Nanobody substitutions against the putative monooxygenase YdhR

The target is YdhR, a putative monooxygenase from Pseudonocardia. The site is a patch of helices and neighbouring loops, with both hydrophobic and charged side chains.

Target sequence: MAAMQTFVITFRLHDMTDDGYRALRDELAPAFAELPGLLATVWLADAATGTFGGVHLFTDTGAADAFAESRLFRTVVLCPHLADLRVQRFTVDETTTRRTQPGIRIVPTGAITLWPTAGTRSG

Starting nanobody: EVQLVESGGGLVQPGGSLRLSCVGSGRTFSISNMGWYRQAPGQEPEFLARITLLERIDYADSVKGRFTISRDLAKSTVYLQMDYLKPEDTAVYYCNARILATGTDAWGQGTQVTVSS

The two are predicted to dock like this:
Amino acid sequence: MAAMQTFVITFRLHDMTDDGYRALRDELAPAFAELPGLLATVWLADAATGTFGGVHLFTDTGAADAFAESRLFRTVVLCPHLADLRVQRFTVDETTTRRTQPGIRIVPTGAITLWPTAGTRSG
Amino acid sequence: EVQLVESGGGLVQPGGSLRLSCVGSGRTFSISNMGWYRQAPGQEPEFLARITLLERIDYADSVKGRFTISRDLAKSTVYLQMDYLKPEDTAVYYCNARILATGTDAWGQGTQVTVSS
Repeated sequence: MAAMQTFVITFRLHDMTDDGYRALRDELAPAFAELPGLLATVWLADAATGTFGGVHLFTDTGAADAFAESRLFRTVVLCPHLADLRVQRFTVDETTTRRTQPGIRIVPTGAITLWPTAGTRSG
Repeated sequence: EVQLVESGGGLVQPGGSLRLSCVGSGRTFSISNMGWYRQAPGQEPEFLARITLLERIDYADSVKGRFTISRDLAKSTVYLQMDYLKPEDTAVYYCNARILATGTDAWGQGTQVTVSS
């Protein structure tokens, strides 16, 4: 059974400027985008706790396994500037996920859709 | 405070080989883009090779096929293997790190390579 998988990766920053973290994201993002079987990536920020991360959705266990063995993954988990790193992997409950997927496209302001729209976000 | 120290330069005959090393200190070495440059007397500095954080590699046309850049993260070291050396390769060779964590550059002191009979 080829079930969708997701990784939840969180961390805090250590000895890294805000511009440094932006530069790191700019370096990593294209590499994530090129991953075979990556369906979506949501990048996380919580300024109150200084916690950051990403949620990375993969089409099946094979794609998730390949990511876990990748140079990209090793770069993230071994990075000395990503403190308190936590990696969790989940099998996606596809039935419930599909039932909660928005059936609407989204207002351009303040709404976030799963796939690319300019200027859309949710409050 | 990344510091870079080059070594491995020297005198070599045309057609010979040298391997340059650049040892970085500090944890930021693993999150840097690394490169090699050279400067011959009376010439402008020349880009030679770059290896990114994720090990994407880029070479100048003048050295493609003869020079190979690599890195060993465990040893905090970047290498430049130089083969089929020509007298025109005579220069001071510099290692560079673009340190992503701070948005700054670090440079080594340079190592002399002389290709001569």

All structures and outcomes here are computed predictions, not measurements. Numbering runs sequentially along each chain, without an antibody scheme. Substitutions are always in the nanobody, and each mutant is built on and compared with the current lead, initially the starting design.

The first mutant is Leu53→Thr + Arg56→Tyr, in CDR2. Leu53 rests against target Glu27 and Thr75, and Arg56 forms a salt bridge with target Glu34. The predicted binding verdict is unfavorable. No reliable pose emerges; losing hydrophobic bulk, the positive charge or both could be responsible.

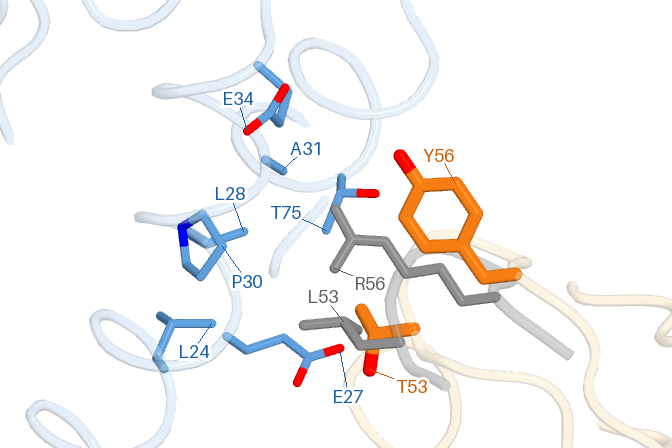
Leu53→Thr + Arg56→Tyr near target Glu27, Glu34 and Thr75, with old side chains gray, new ones orange and target residues blue. In every panel, a dashed line is a polar contact in that particular model; the text goes by what most predictions agree on, which may be fewer bonds.

Leu100→Val + Ala101→Gly alters CDR3. Leu100 grazes target Gly20, Ala23 and Glu27, while Ala101 lies against target His81 and hydrogen-bonds through its backbone to target Thr17. The pair compromises predicted affinity. Its placement is uncertain, perhaps because both side chains shrink and glycine loosens the loop.

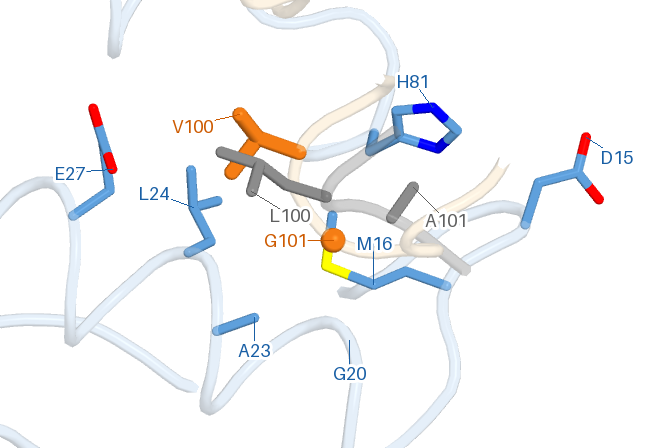
Leu100→Val + Ala101→Gly near target Gly20, Ala23, Glu27 and His81.

Arg27→Lys changes a CDR1 residue that only brushes target Pro80. With this substitution, binding is likely to be comparable. Lysine finds no steady contact, but there is apparently little to lose. Arg27 stays.

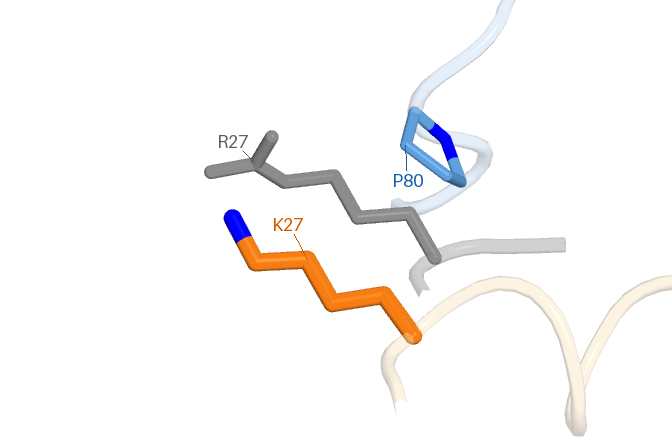
Arg27→Lys near target Pro80.

Leu53→Ala shortens the side chain lying against target Glu27 and Thr75. The computed verdict is unfavorable. The mutant has no dependable pose, and this single change suggests that the bulk of leucine helps seat CDR2.

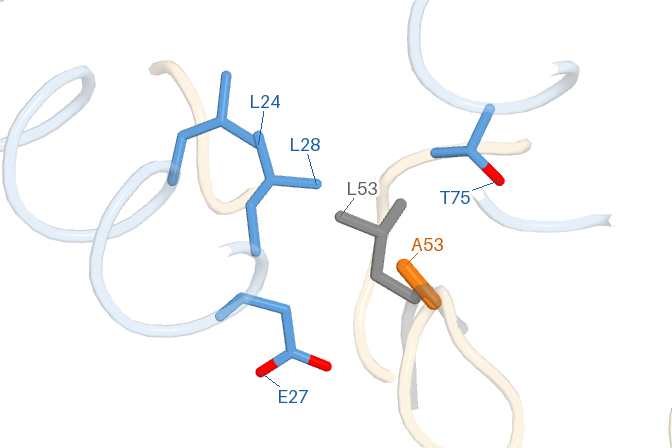
Leu53→Ala near target Leu24, Glu27, Leu28 and Thr75.

Asn33→Ile replaces a polar CDR1 residue in marginal contact with target Glu27. The substitution spares predicted affinity. Isoleucine touches Glu27 just as lightly, so polarity seems to matter little in this pose. Asn33 stays.

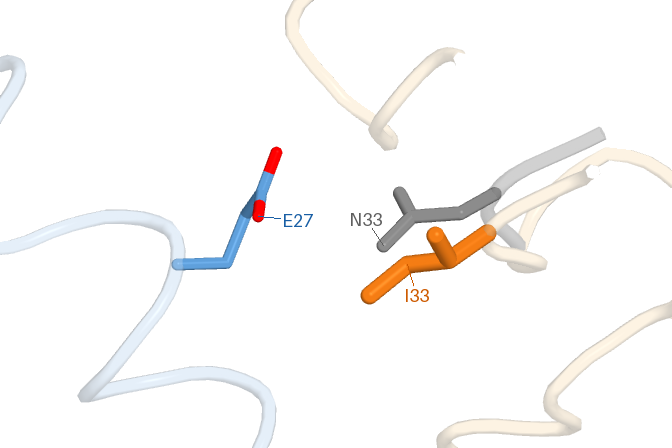
Asn33→Ile near target Glu27.

Thr102→Tyr enlarges a CDR3 residue that skims target Thr17 and Gly20. If it is made, binding is expected to be better. Tyrosine lies against target Asp15 and hydrogen-bonds to it, although nanobody Leu53 loses its contact with target Thr75. A long aromatic side chain with a hydroxyl probably reaches a partner that threonine cannot. This mutant becomes the current lead.

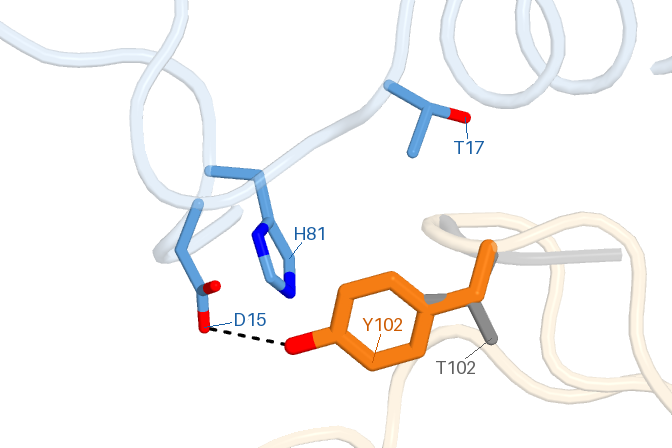
Thr102→Tyr near target Asp15, Thr17 and His81.

Ala101→Pro + Gly103→Asn flanks that tyrosine. Ala101 contacts target Thr17 and His81, whereas Gly103 has no consistent partner. The predicted verdict is favorable. Proline keeps a backbone hydrogen bond with target Thr17 and sits against Met16 and His81. Asparagine hydrogen-bonds to target Asp19 and lies against it and Ala23. Elsewhere, nanobody Ile31 reaches target Cys79, Leu53 regains target Thr75, and Glu55 loses its salt bridge to target Arg71. A stiffer loop and the added polar contact could each help. Both substitutions carry forward.

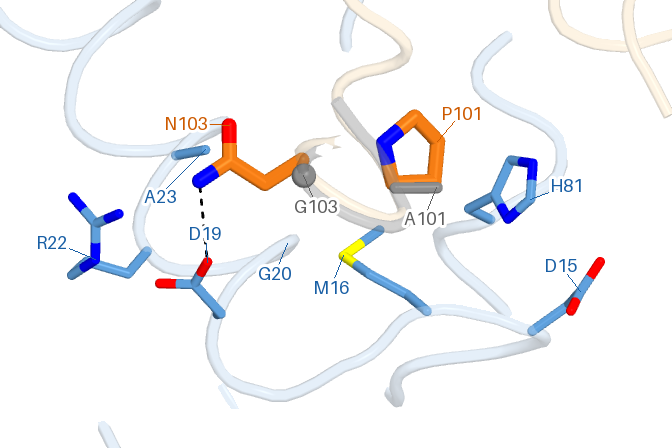
Ala101→Pro + Gly103→Asn near target Met16, Asp19, Ala23 and His81.

Thr52→Glu + Leu54→Tyr returns to CDR2, where Thr52 meets target Glu27 and Leu54 nestles among target Leu28, Leu72 and Thr75. The pair severely compromises predicted affinity. No convincing pose remains. Glutamate may repel target Glu27, and tyrosine may be too large for the leucine's place.

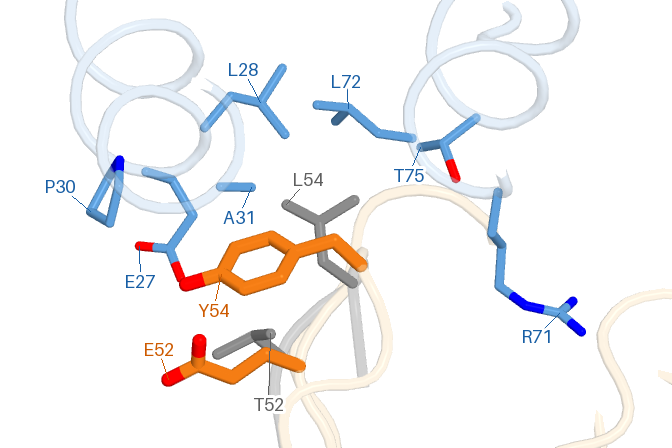
Thr52→Glu + Leu54→Tyr near target Glu27, Leu28, Leu72 and Thr75.

Thr28→Gly + Leu100→Ile spans CDR1 and CDR3. In the current lead, Thr28 rests on target His81 and Leu100 on target Glu27. With both changes, binding is likely to be better. Glycine hardly reaches His81, while isoleucine settles onto target Ala23 and Leu24. Nanobody Arg27 gains contact with target Asp15, Ile31 adds target Pro80, and Glu55 recovers its salt bridge to target Arg71. Isoleucine may suit this hydrophobic helix face, and glycine may let CDR1 adjust, but their contributions cannot be separated. Both join the current lead.

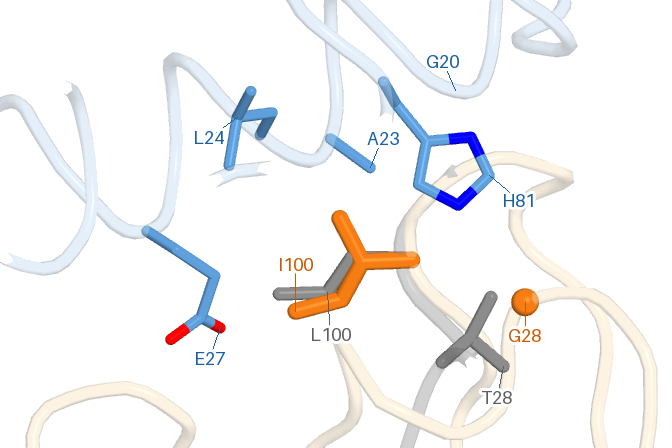
Thr28→Gly + Leu100→Ile near target Ala23, Leu24, Glu27 and His81.

Ile31→Arg + Asn33→Asp puts charges into CDR1. Ile31 covers target Cys79, Pro80 and His81, and Asn33 now hydrogen-bonds to target Glu27. The computed verdict is strongly unfavorable. The pose becomes unreliable, plausibly because arginine suits a largely nonpolar contact poorly or because aspartate faces a like charge.

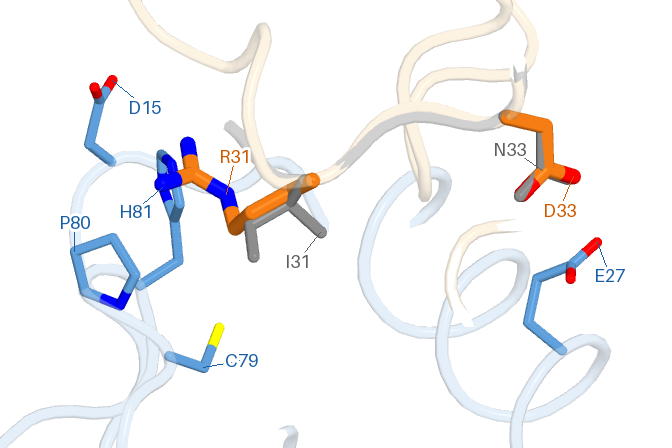
Ile31→Arg + Asn33→Asp, laid onto the earlier design's pose, near target Glu27, Cys79, Pro80 and His81.

Ser30→Asn changes a CDR1 residue at the edge of target Pro80. The substitution leaves predicted affinity about the same. Asparagine makes no lasting contact, consistent with a peripheral position. Ser30 stays.

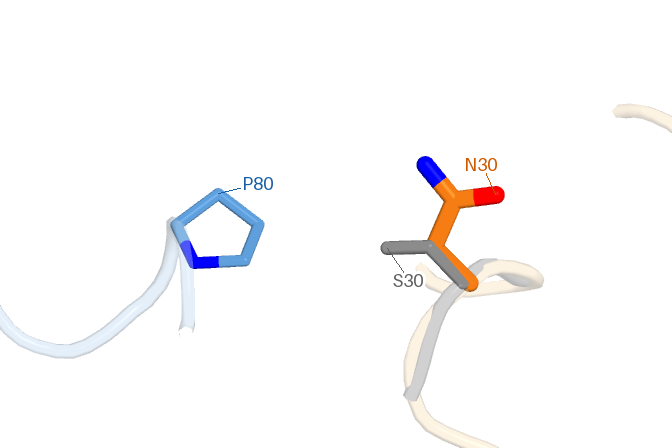
Ser30→Asn near target Pro80.

Leu53→Ile + Leu54→Tyr replaces both CDR2 leucines. Leu53 touches target Thr75, and Leu54 touches target Leu28, Leu72 and Thr75. If both are changed, binding is expected to be far poorer. Isoleucine keeps Thr75, adds a backbone hydrogen bond to it and meets target Glu27. Tyrosine lies against target Glu27 and Ala31, leaving the former partners of Leu54. That lost hydrophobic fit is the likelier cause, though it is not isolated.

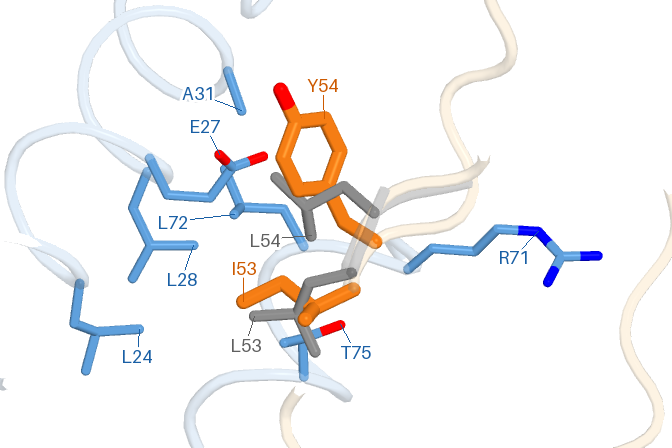
Leu53→Ile + Leu54→Tyr near target Glu27, Leu28, Ala31, Leu72 and Thr75.

Tyr102→Asn exchanges the side chain that lies on and hydrogen-bonds to target Asp15. The predicted verdict is unfavorable. Asparagine only skims target Thr17 and Gly20, as threonine did. Nanobody Arg27 also loses target Asp15, and Ile31 loses target Pro80. Polarity without reach appears insufficient here.

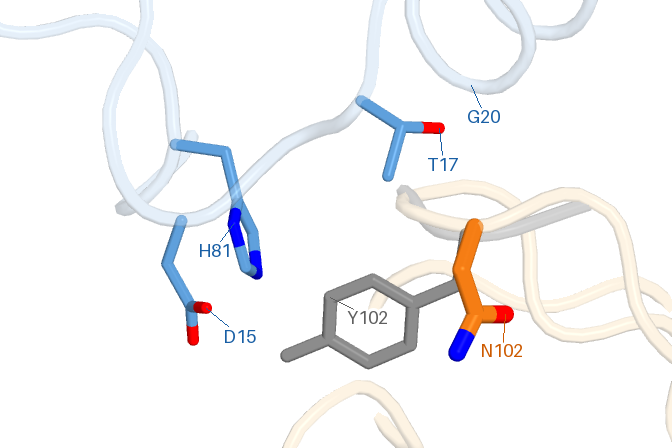
Tyr102→Asn near target Asp15, Thr17 and Gly20.

In Glu55→Asp + Pro101→Thr, the original glutamate pairs with target Arg71, and the proline contacts target Met16, Thr17 and His81. The pair reduces predicted affinity. Both new residues keep those contacts, so local interactions do not explain the result. Nanobody Arg27 and Ile31 again lose target Asp15 and Pro80, respectively, which may reflect a shift in the loops.

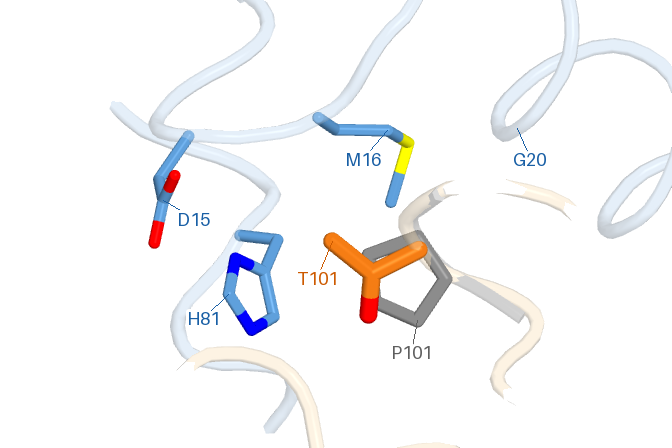
Pro101→Thr near target Asp15, Met16, Gly20 and His81.

Ser30→Phe + Leu54→Thr changes the serine bordering target Pro80 and the leucine among target Leu28, Leu72 and Thr75. With these substitutions, binding is likely to be much poorer. Phenylalanine spreads over target Thr75, Leu78, Cys79 and Pro80, while threonine touches target Leu28 and Ala31 but misses Leu72 and Thr75. Nanobody Ile31 loses target Pro80, and Asn103 loses both its hydrogen bond to target Asp19 and its contact with Ala23. The ring may displace the nanobody, or threonine may underfill the leucine's place.

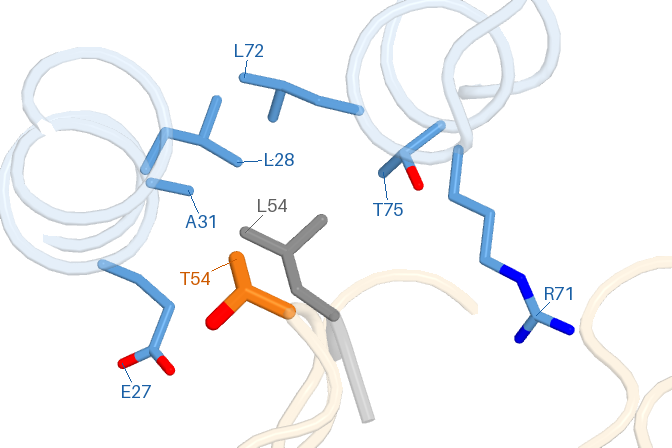
Leu54→Thr near target Leu28, Ala31, Leu72 and Thr75.

Ile31→Val trims the side chain covering target Cys79, Pro80 and His81. The computed verdict is neutral. Valine keeps Pro80 and His81 but not Cys79, and the salt bridge from nanobody Glu55 to target Arg71 disappears. A smaller branched hydrophobe seems adequate, and that bridge dispensable. Ile31 stays.

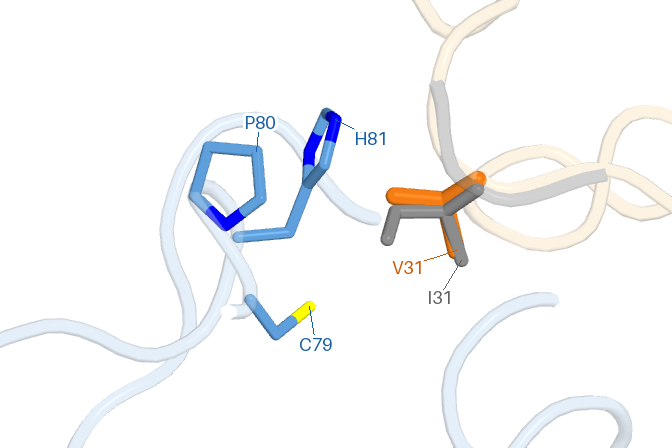
Ile31→Val near target Cys79, Pro80 and His81.

Pro101→Arg + Asn103→Gln lengthens two CDR3 side chains. Pro101 meets target Met16, Thr17 and His81, and Asn103 meets target Asp19 and Ala23. The pair sharply lowers predicted affinity. No trustworthy pose is found, possibly because this closely fitted loop cannot accommodate the added length.

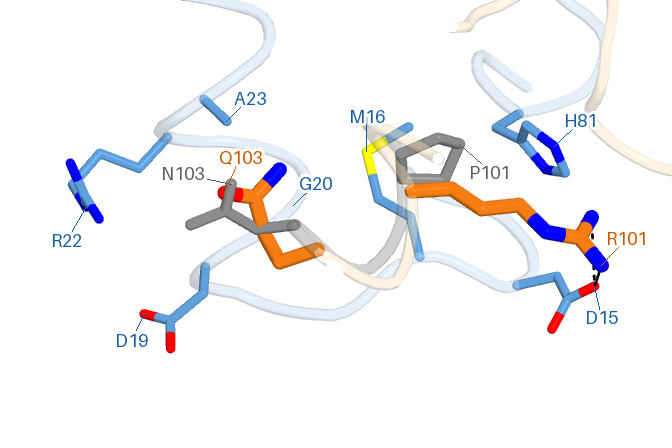
Pro101→Arg + Asn103→Gln near target Met16, Asp19, Ala23 and His81.

Asn33→Tyr + Asn103→Val replaces the asparagines that hydrogen-bond to target Glu27 and Asp19, respectively. If both are replaced, binding is expected to be far poorer. Tyrosine still hydrogen-bonds to Glu27 and also lies against it. Valine touches Asp19 without a hydrogen bond and misses target Ala23, while nanobody Leu54 loses target Leu28. The missing polar contact, crowding by tyrosine or both may account for the drop.

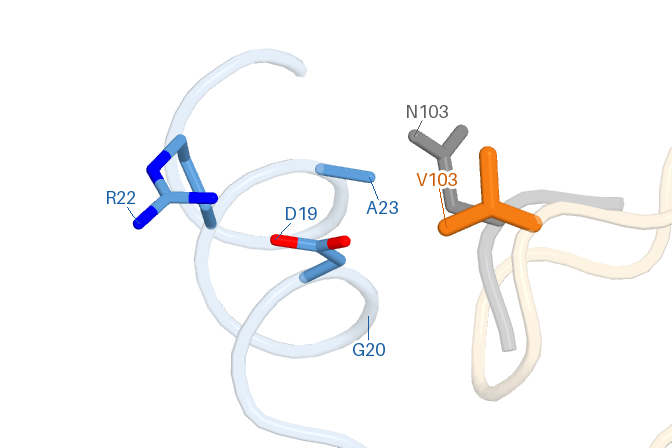
Asn103→Val near target Asp19, Gly20, Arg22 and Ala23.

The best design carries Thr28→Gly + Leu100→Ile + Ala101→Pro + Thr102→Tyr + Gly103→Asn. It is predicted to bind far better than the starting nanobody, with a confidently modelled interface.

Final nanobody: EVQLVESGGGLVQPGGSLRLSCVGSGRGFSISNMGWYRQAPGQEPEFLARITLLERIDYADSVKGRFTISRDLAKSTVYLQMDYLKPEDTAVYYCNARIIPYNTDAWGQGTQVTVSS

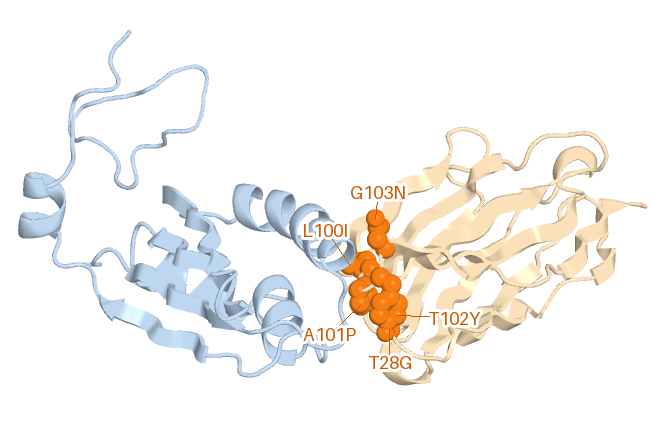
The whole final complex, with the target pale blue, the nanobody pale orange and side chains that differ from the start as orange spheres.

For this target, the predictions favor a CDR3 that combines compact hydrophobic residues with hydrogen-bond donors facing the target's aspartates. Tyr102 has the most direct support, reaching target Asp15 where shorter polar residues fall short. Ile100 covers target Ala23 and Leu24, Pro101 fits against target Met16 and His81 with a backbone bond to Thr17, and Asn103 engages target Asp19, though these were only tested in pairs.

In CDR2, the predictions favor leucine at 53, against target Thr75, and at 54, among target Leu28, Leu72 and Thr75. Every mutant replacing Leu54 fares far worse, always alongside another change. In CDR1, isoleucine or valine at 31 suits target Pro80 and His81. Nanobody Asn33 hydrogen-bonds to target Glu27, and Arg27 and Glu55 form salt bridges with target Asp15 and Arg71, but none of these is shown to be essential.

The predictions argue against shrinking nanobody positions 53 or 102. Less directly, they discourage tyrosine or threonine at 54, arginine at 31 or 101, valine or glutamine at 103, and acidic residues facing target Glu27.